# Reshaping a minibinder against a Sphingomonas DUF4136 protein

Our target was a DUF4136 domain-containing protein from Sphingomonas. Its binding site consisted mostly of strands and neighboring loops, with valines, leucines and prolines lying among basic side chains.

The target sequence: MGRYSGLIAAASLALVSLASPASAATAPAGGTIVISPKTADGDYDPALNTFVAAAVETLTDKGFTVLDPTGHSAYQAELTLDRADVGTGYGKSKGDASVSVVGTGVVVPLSTGRSQVVALQRTRIELVIRKRGDPAIVWKGAAVTVRPSGADQKVAADLSNALLHDYPEQPSDVVGVP

The starting minibinder, 71 residues long: DAERVIRAVLRARDWLRRDDILGVMEFRPDPEIPTLYILFVRDRGRERLVPAYLFDDGTVRVYDSDDWRLA

The two are predicted to dock like this:
Amino acid sequence: MGRYSGLIAAASLALVSLASPASAATAPAGGTIVISPKTADGDYDPALNTFVAAAVETLTDKGFTVLDPTGHSAYQAELTLDRADVGTGYGKSKGDASVSVVGTGVVVPLSTGRSQVVALQRTRIELVIRKRGDPAIVWKGAAVTVRPSGADQKVAADLSNALLHDYPEQPSDVVGVP
Amino acid sequence: DAERVIRAVLRARDWLRRDDILGVMEFRPDPEIPTLYILFVRDRGRERLVPAYLFDDGTVRVYDSDDWRLA
Repeated sequence: MGRYSGLIAAASLALVSLASPASAATAPAGGTIVISPKTADGDYDPALNTFVAAAVETLTDKGFTVLDPTGHSAYQAELTLDRADVGTGYGKSKGDASVSVVGTGVVVPLSTGRSQVVALQRTRIELVIRKRGDPAIVWKGAAVTVRPSGADQKVAADLSNALLHDYPEQPSDVVGVP
Repeated sequence: DAERVIRAVLRARDWLRRDDILGVMEFRPDPEIPTLYILFVRDRGRERLVPAYLFDDGTVRVYDSDDWRLA
């Protein structure tokens, strides 16, 4: 399925409608758009602008002209960033090396005799597009990944690219990104 | 399930040999995310992490990125 190009669920093959109240409106082929970013909990996240920049680049590649937030655009995109520590996991060691899961990450032994803690972070983005002045959603999608903390630019690019890969097709599920 | 993931990673990464897999870790973070397996491996004398996602349909996706590089 479309996951082999770094994408989850190729457009026409695996798409199942999201549980959102999908609009009858057709997803736009382009036009002017403004991005309104927020965090899921309403708190400040210093990475938010990194995710906005990735969304700008990807929407531009799809044919949109992204305006400054004060611009009068034909479309409005709400970008929601939700970052959290990864949940509980299990470590299953094999051979002579011992690895473990500790809280929100993993601990691995290095050949130097030291151990390294790799903190893991769950990152989810959601993008909702509406025509200005119209409450109906014309396109909605979400993507999620679990990666080491601190790689925000790559995570943002990978999530935005995967989320919008088959645009304007409506994603059927949240896109899980490796 | 871990054996299925290991076989898929070995098929996807011809540089990796089964004997160089030092550890396997499993995360089940929530229903929206595929099950994450992290393989701790030795690659040409260096330790590496190789993440692989097991989806509900049995598909395994392997991710290479400097983001997983160890110190």

Every structure and binding outcome here was predicted by computer from a model's assessment of the interface, not measured. Each variant was built on the best design so far, the incumbent, and compared with it.

## 1. F40K

We began in the binder's second strand, where F40 rested against the target's V99, V108 and P109. With lysine there, the design was predicted to bind far more weakly. No reliable pose emerged, but trading a ring for a charge probably cost nonpolar packing, at least in this background.

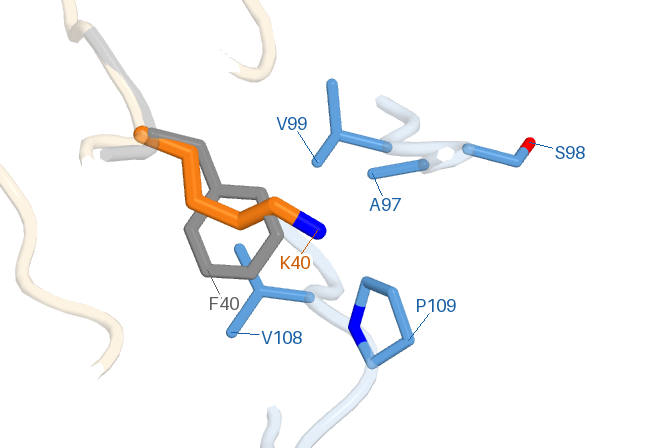
F40K laid onto the earlier pose, with the old side chain gray, the new one orange, and target residues including V99, V108 and P109 blue. In every panel, a dashed line is a polar contact in that particular model; the text follows the consensus of the predictions, so the two can differ.

## 2. G23Q + F40I

Here isoleucine replaced the same ring, and glutamine replaced binder G23, which grazed target K92, S93, K94 and V99. The pair scored below the incumbent and could not be placed with confidence. Crowding at the glycine or poorer packing at position 40 could have been responsible.

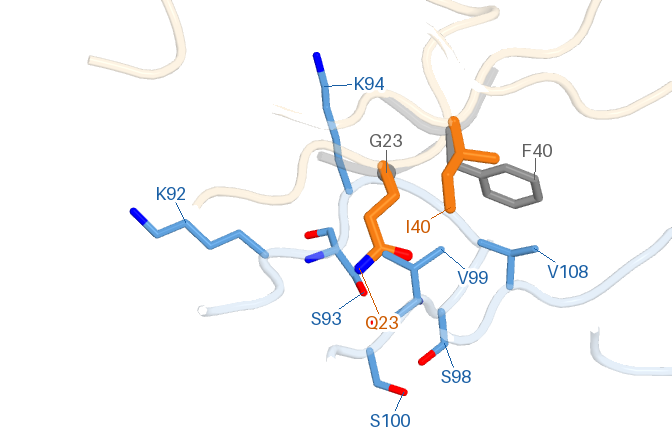
G23Q + F40I overlaid on the earlier pose, near target K92, K94, V99 and V108.

## 3. L36N

Also in the second strand, binder L36 touched target V146. Asparagine was computed to be unfavorable. Its placement was uncertain, though a polar amide plausibly made a poor neighbor for valine.

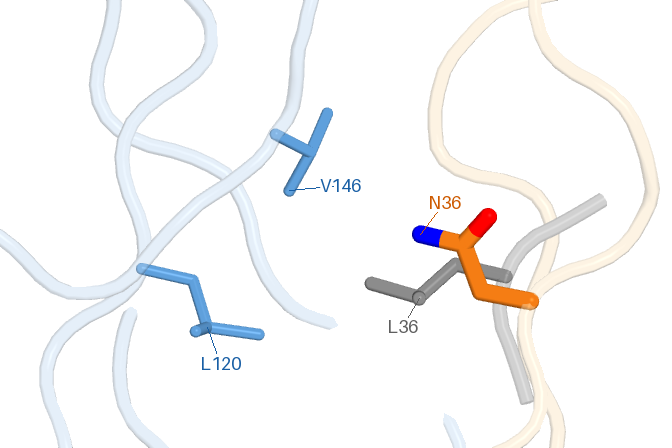
L36N beside target L120 and V146.

## 4. Y53L + W68L

Next, two binder aromatics became leucines. Y53, in the third strand, had hydrogen-bonded to the backbone of target V146 and leaned on P178, while W68, in the terminal loop, had met target L120, R147 and P148. The combination was expected to hurt. With no trustworthy pose, lost ring surface was only a likely explanation, and neither substitution could be singled out.

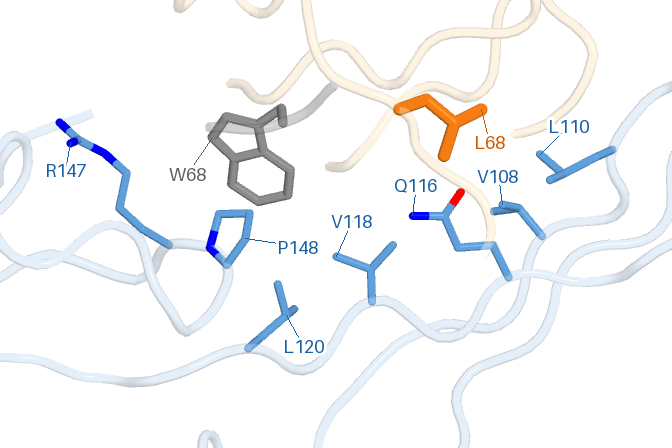
W68L on the earlier pose, among target residues including L120, R147 and P148.

## 5. R28T + I38V

What about the margins? Binder R28, in a loop, only brushed target T88, and I38, in the second strand, skimmed target V106 and L120. This variant scored about level with the incumbent and was not kept.

T28 still brushed T88, while V38 made no lasting contact. Packing against target R122 passed from binder I33 to D30, and binder L22 left target A97. Apparently neither original side chain contributed much.

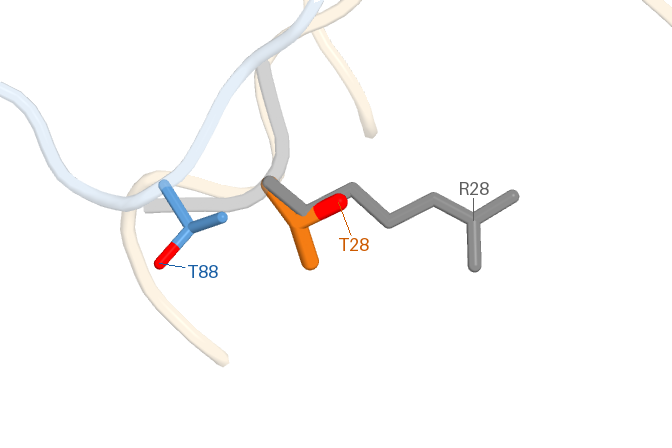
R28T next to target T88.

## 6. F27M

From the binder's first strand, F27 reached target V86, G89, V101, V106 and L120. The methionine variant was predicted to bind more weakly. Its geometry remained unsettled, but a flexible chain probably covered this broad nonpolar patch less well than a ring.

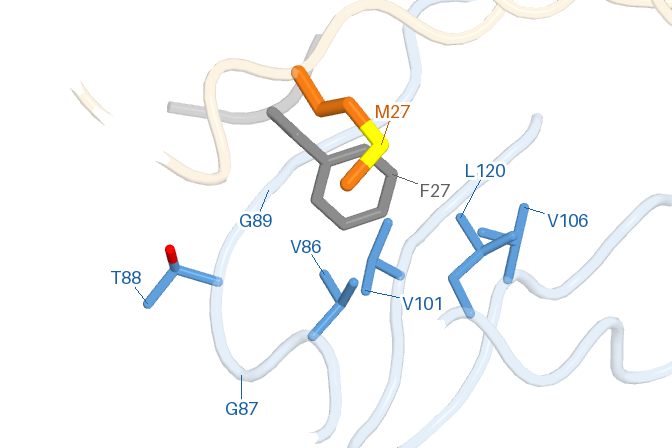
F27M with target V86, G89, V101, V106 and L120.

## 7. V24E

In the same strand, binder V24 shared a backbone hydrogen bond with target K92. Glutamate scored below the incumbent, without a dependable pose. The contact alone did not explain this, since glutamate has the same backbone; valine's preference for strands may have mattered.

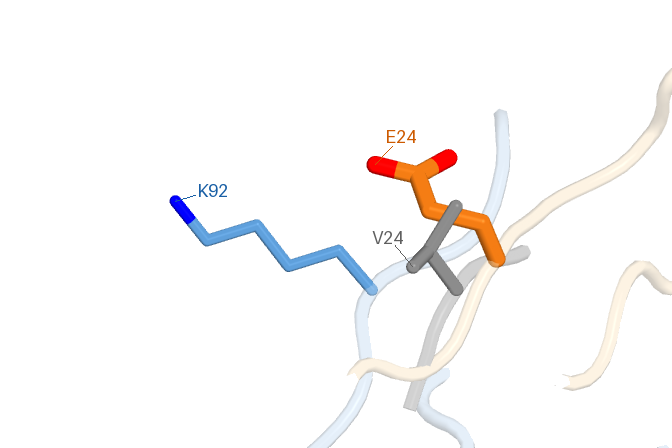
V24E alongside target K92.

## 8. D30E + D57E

Two binder loop aspartates each grew by a methylene. D30 had formed a salt bridge with target R122, whereas D57 had no regular partner on the target. Together they were computed to be unfavorable. The longer side chain may have misaligned the bridge, but an uncertain pose and a second substitution left that open.

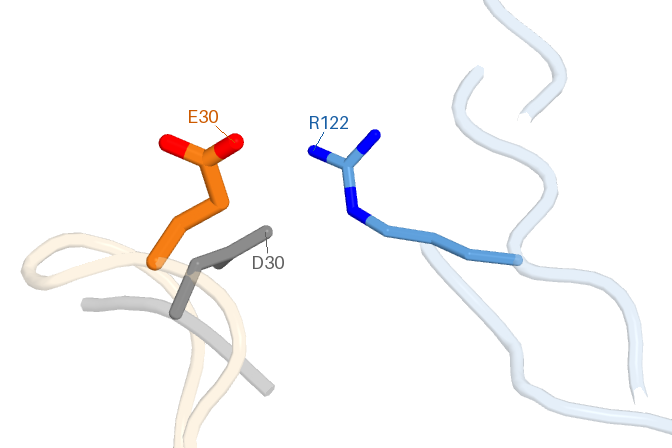
D30E beside target R122.

## 9. E32L + Y53L

Binder E32, in a loop, made a salt bridge with target R124, and Y53 engaged target V146 and P178. With both turned to leucine, predicted binding was far weaker, and no convincing arrangement appeared. Losing the charge pair may have compounded losing the ring.

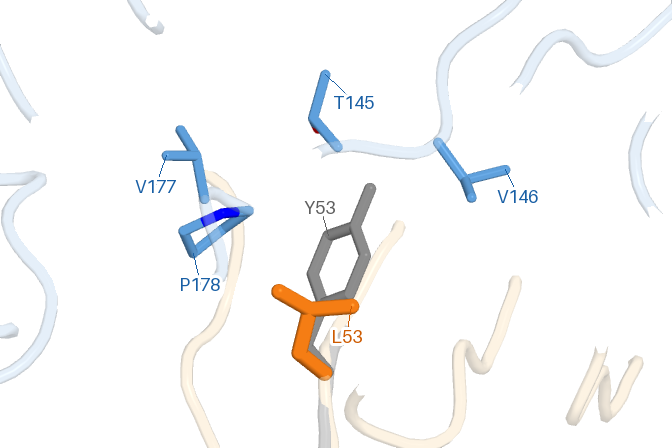
Y53L superimposed on the earlier pose, by target T145, V146, V177 and P178.

## 10. F40M

We returned to binder F40 and its target neighbors V99, V108 and P109, this time with methionine. The variant scored far below the incumbent, still the starting design. There was no reliable structure to inspect, but hydrophobicity alone seemed insufficient to replace the ring.

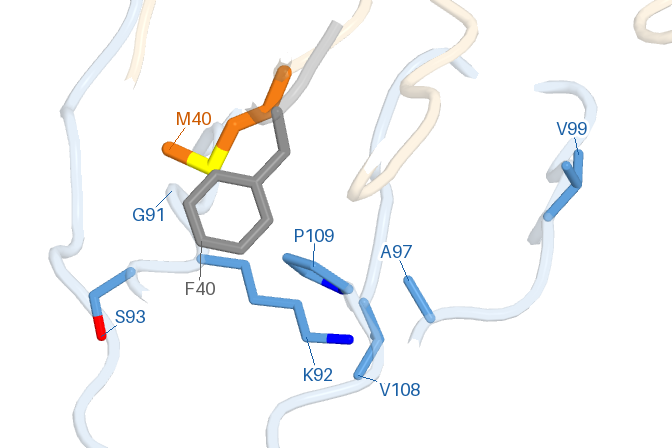
F40M amid target residues including V99, V108 and P109.

## 11. E26W + R28H

Binder E26, in the first strand, paired through its backbone with target Y90, while R28 lightly touched target T88. This variant was predicted to bind more tightly and became the incumbent.

W26 kept the backbone hydrogen bond and added packing against target Y90 and G91. H28 remained marginal, and binder M25 picked up target V108. The indole's broad surface offered a plausible reason, although neither substitution was tried alone.

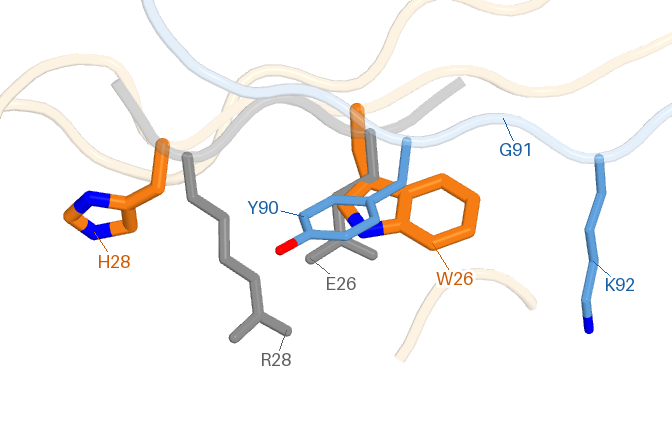
E26W + R28H with target Y90, G91 and K92.

## 12. Y53N + L70K

Asparagine replaced binder Y53, the partner of target V146 and P178. Lysine replaced L70, which lay in the terminal loop against target V108, L110 and Q116. These substitutions were expected to hurt badly. The pose was unresolved, but putting polar groups against two largely nonpolar patches was a likely cause.

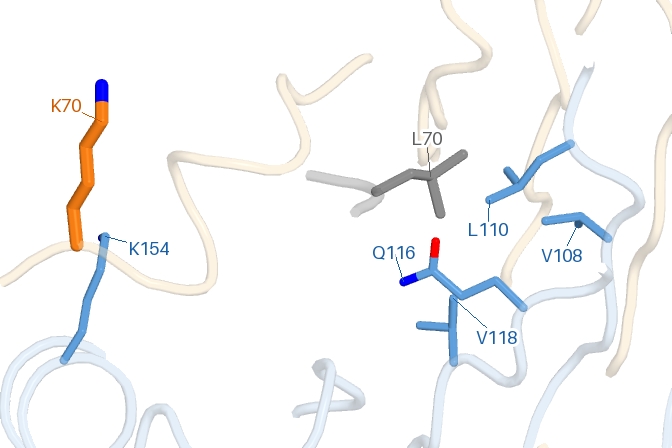
L70K mapped onto the earlier pose, near target V108, L110 and Q116.

## 13. F40K + Y53F + A71N

Three binder positions changed together. F40 had contacted target V99, V108 and P109; Y53 had engaged target V146 and P178; and the backbone of terminal A71 had hydrogen-bonded to target Q116. The variant scored above the incumbent, and all three substitutions were carried forward.

K40 now hydrogen-bonded to the backbone of target P109. F53 gave up tyrosine's hydrogen bond but lay against target G176, V177 and P178. N71 retained its backbone bond and also packed against Q116. Elsewhere, binder F27, I38 and L49 gained contacts, while M25 lost some and L22 lost its backbone bond to target K94.

Recall that F40K alone had been computed to be strongly unfavorable. Its companions, or the inherited W26 and H28, may have accommodated the lysine or outweighed its cost.

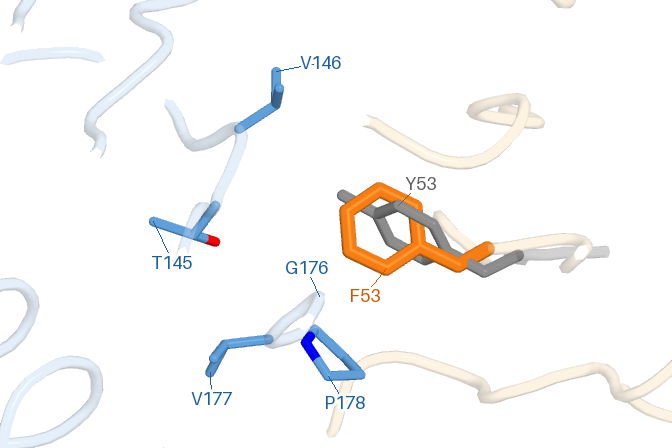
Y53F near target V146, G176, V177 and P178.

## 14. I33L

Binder I33 sat in a loop against target R122, V144 and V146. Its isomer leucine was computed to be favorable and joined the incumbent.

L33 contacted target V144, T145, V146 and G176. Binder M25 regained target V99, although F27 lost target G87 and L120, and L36 lost V146. Moving the side chain's branch outward probably suited the shape of this surface.

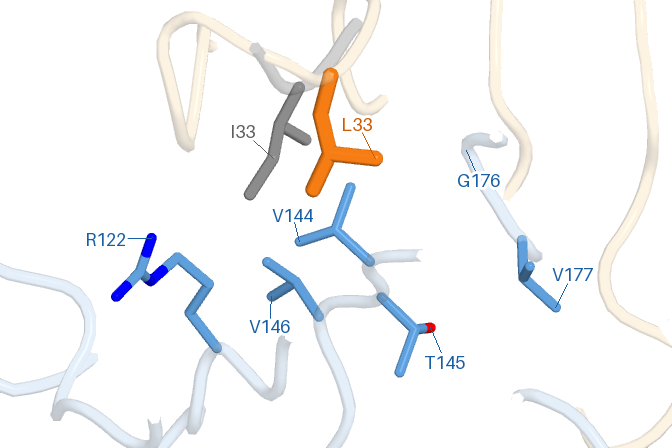
I33L among target R122, V144, T145, V146 and G176.

## 15. L33R + R61Y

Arginine replaced that leucine beside target V144, T145, V146 and G176, and tyrosine replaced binder R61, which touched target P178 from the fourth strand. The result scored far below the incumbent and was dropped. No firm pose was available. A charge among valines may have been costly, though R61Y could also have contributed.

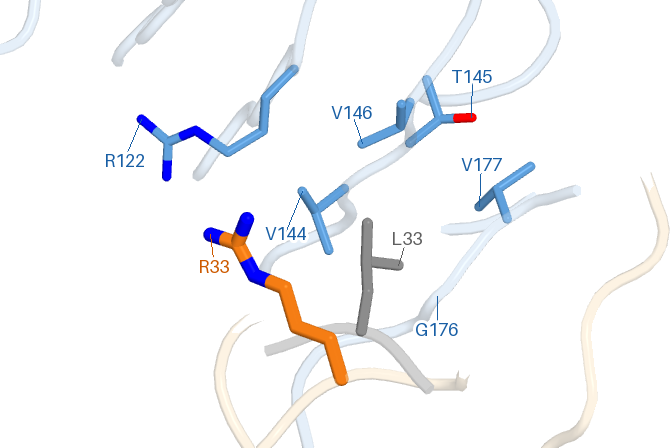
L33R placed on the earlier pose, near target V144, T145, V146 and G176.

## The resulting design and its lessons

The best design carried E26W + R28H + I33L + F40K + Y53F + A71N and was predicted to bind far more tightly than the start.

Its sequence: DAERVIRAVLRARDWLRRDDILGVMWFHPDPELPTLYILKVRDRGRERLVPAFLFDDGTVRVYDSDDWRLN

Its interface was modelled with confidence. The strand pairing differed from that in earlier models: binder V24 now bonded to the backbone of target K94, and W26 to that of K92, while also packing against K92 and S93.

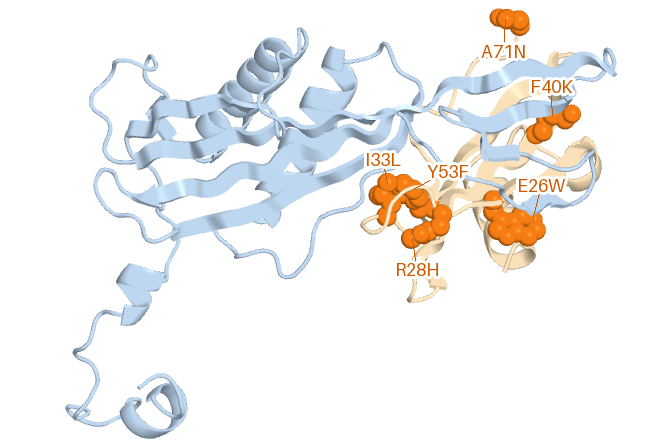
The whole final complex, with the target pale blue, the binder pale orange, and side chains differing from the start as orange spheres.

So what did this target want? The predictions favored a binder strand paired with the target's backbone and rich in nonpolar side chains: valine at 24, phenylalanine at 27 and, alongside H28, tryptophan at 26. They favored leucine at 33 against target V144 and V146, and leucine over asparagine at 36.

Less directly, combined substitutions supported aromatic rings at binder positions 53 and 68, leucine at 70, and the acids D30 and E32 opposite target R122 and R124. Binder position 40 appeared to depend on context, with lysine accepted only in company. Otherwise, the predictions argued against replacing interface rings with aliphatic chains, disturbing the salt bridges, or setting polar side chains against the target's nonpolar patches.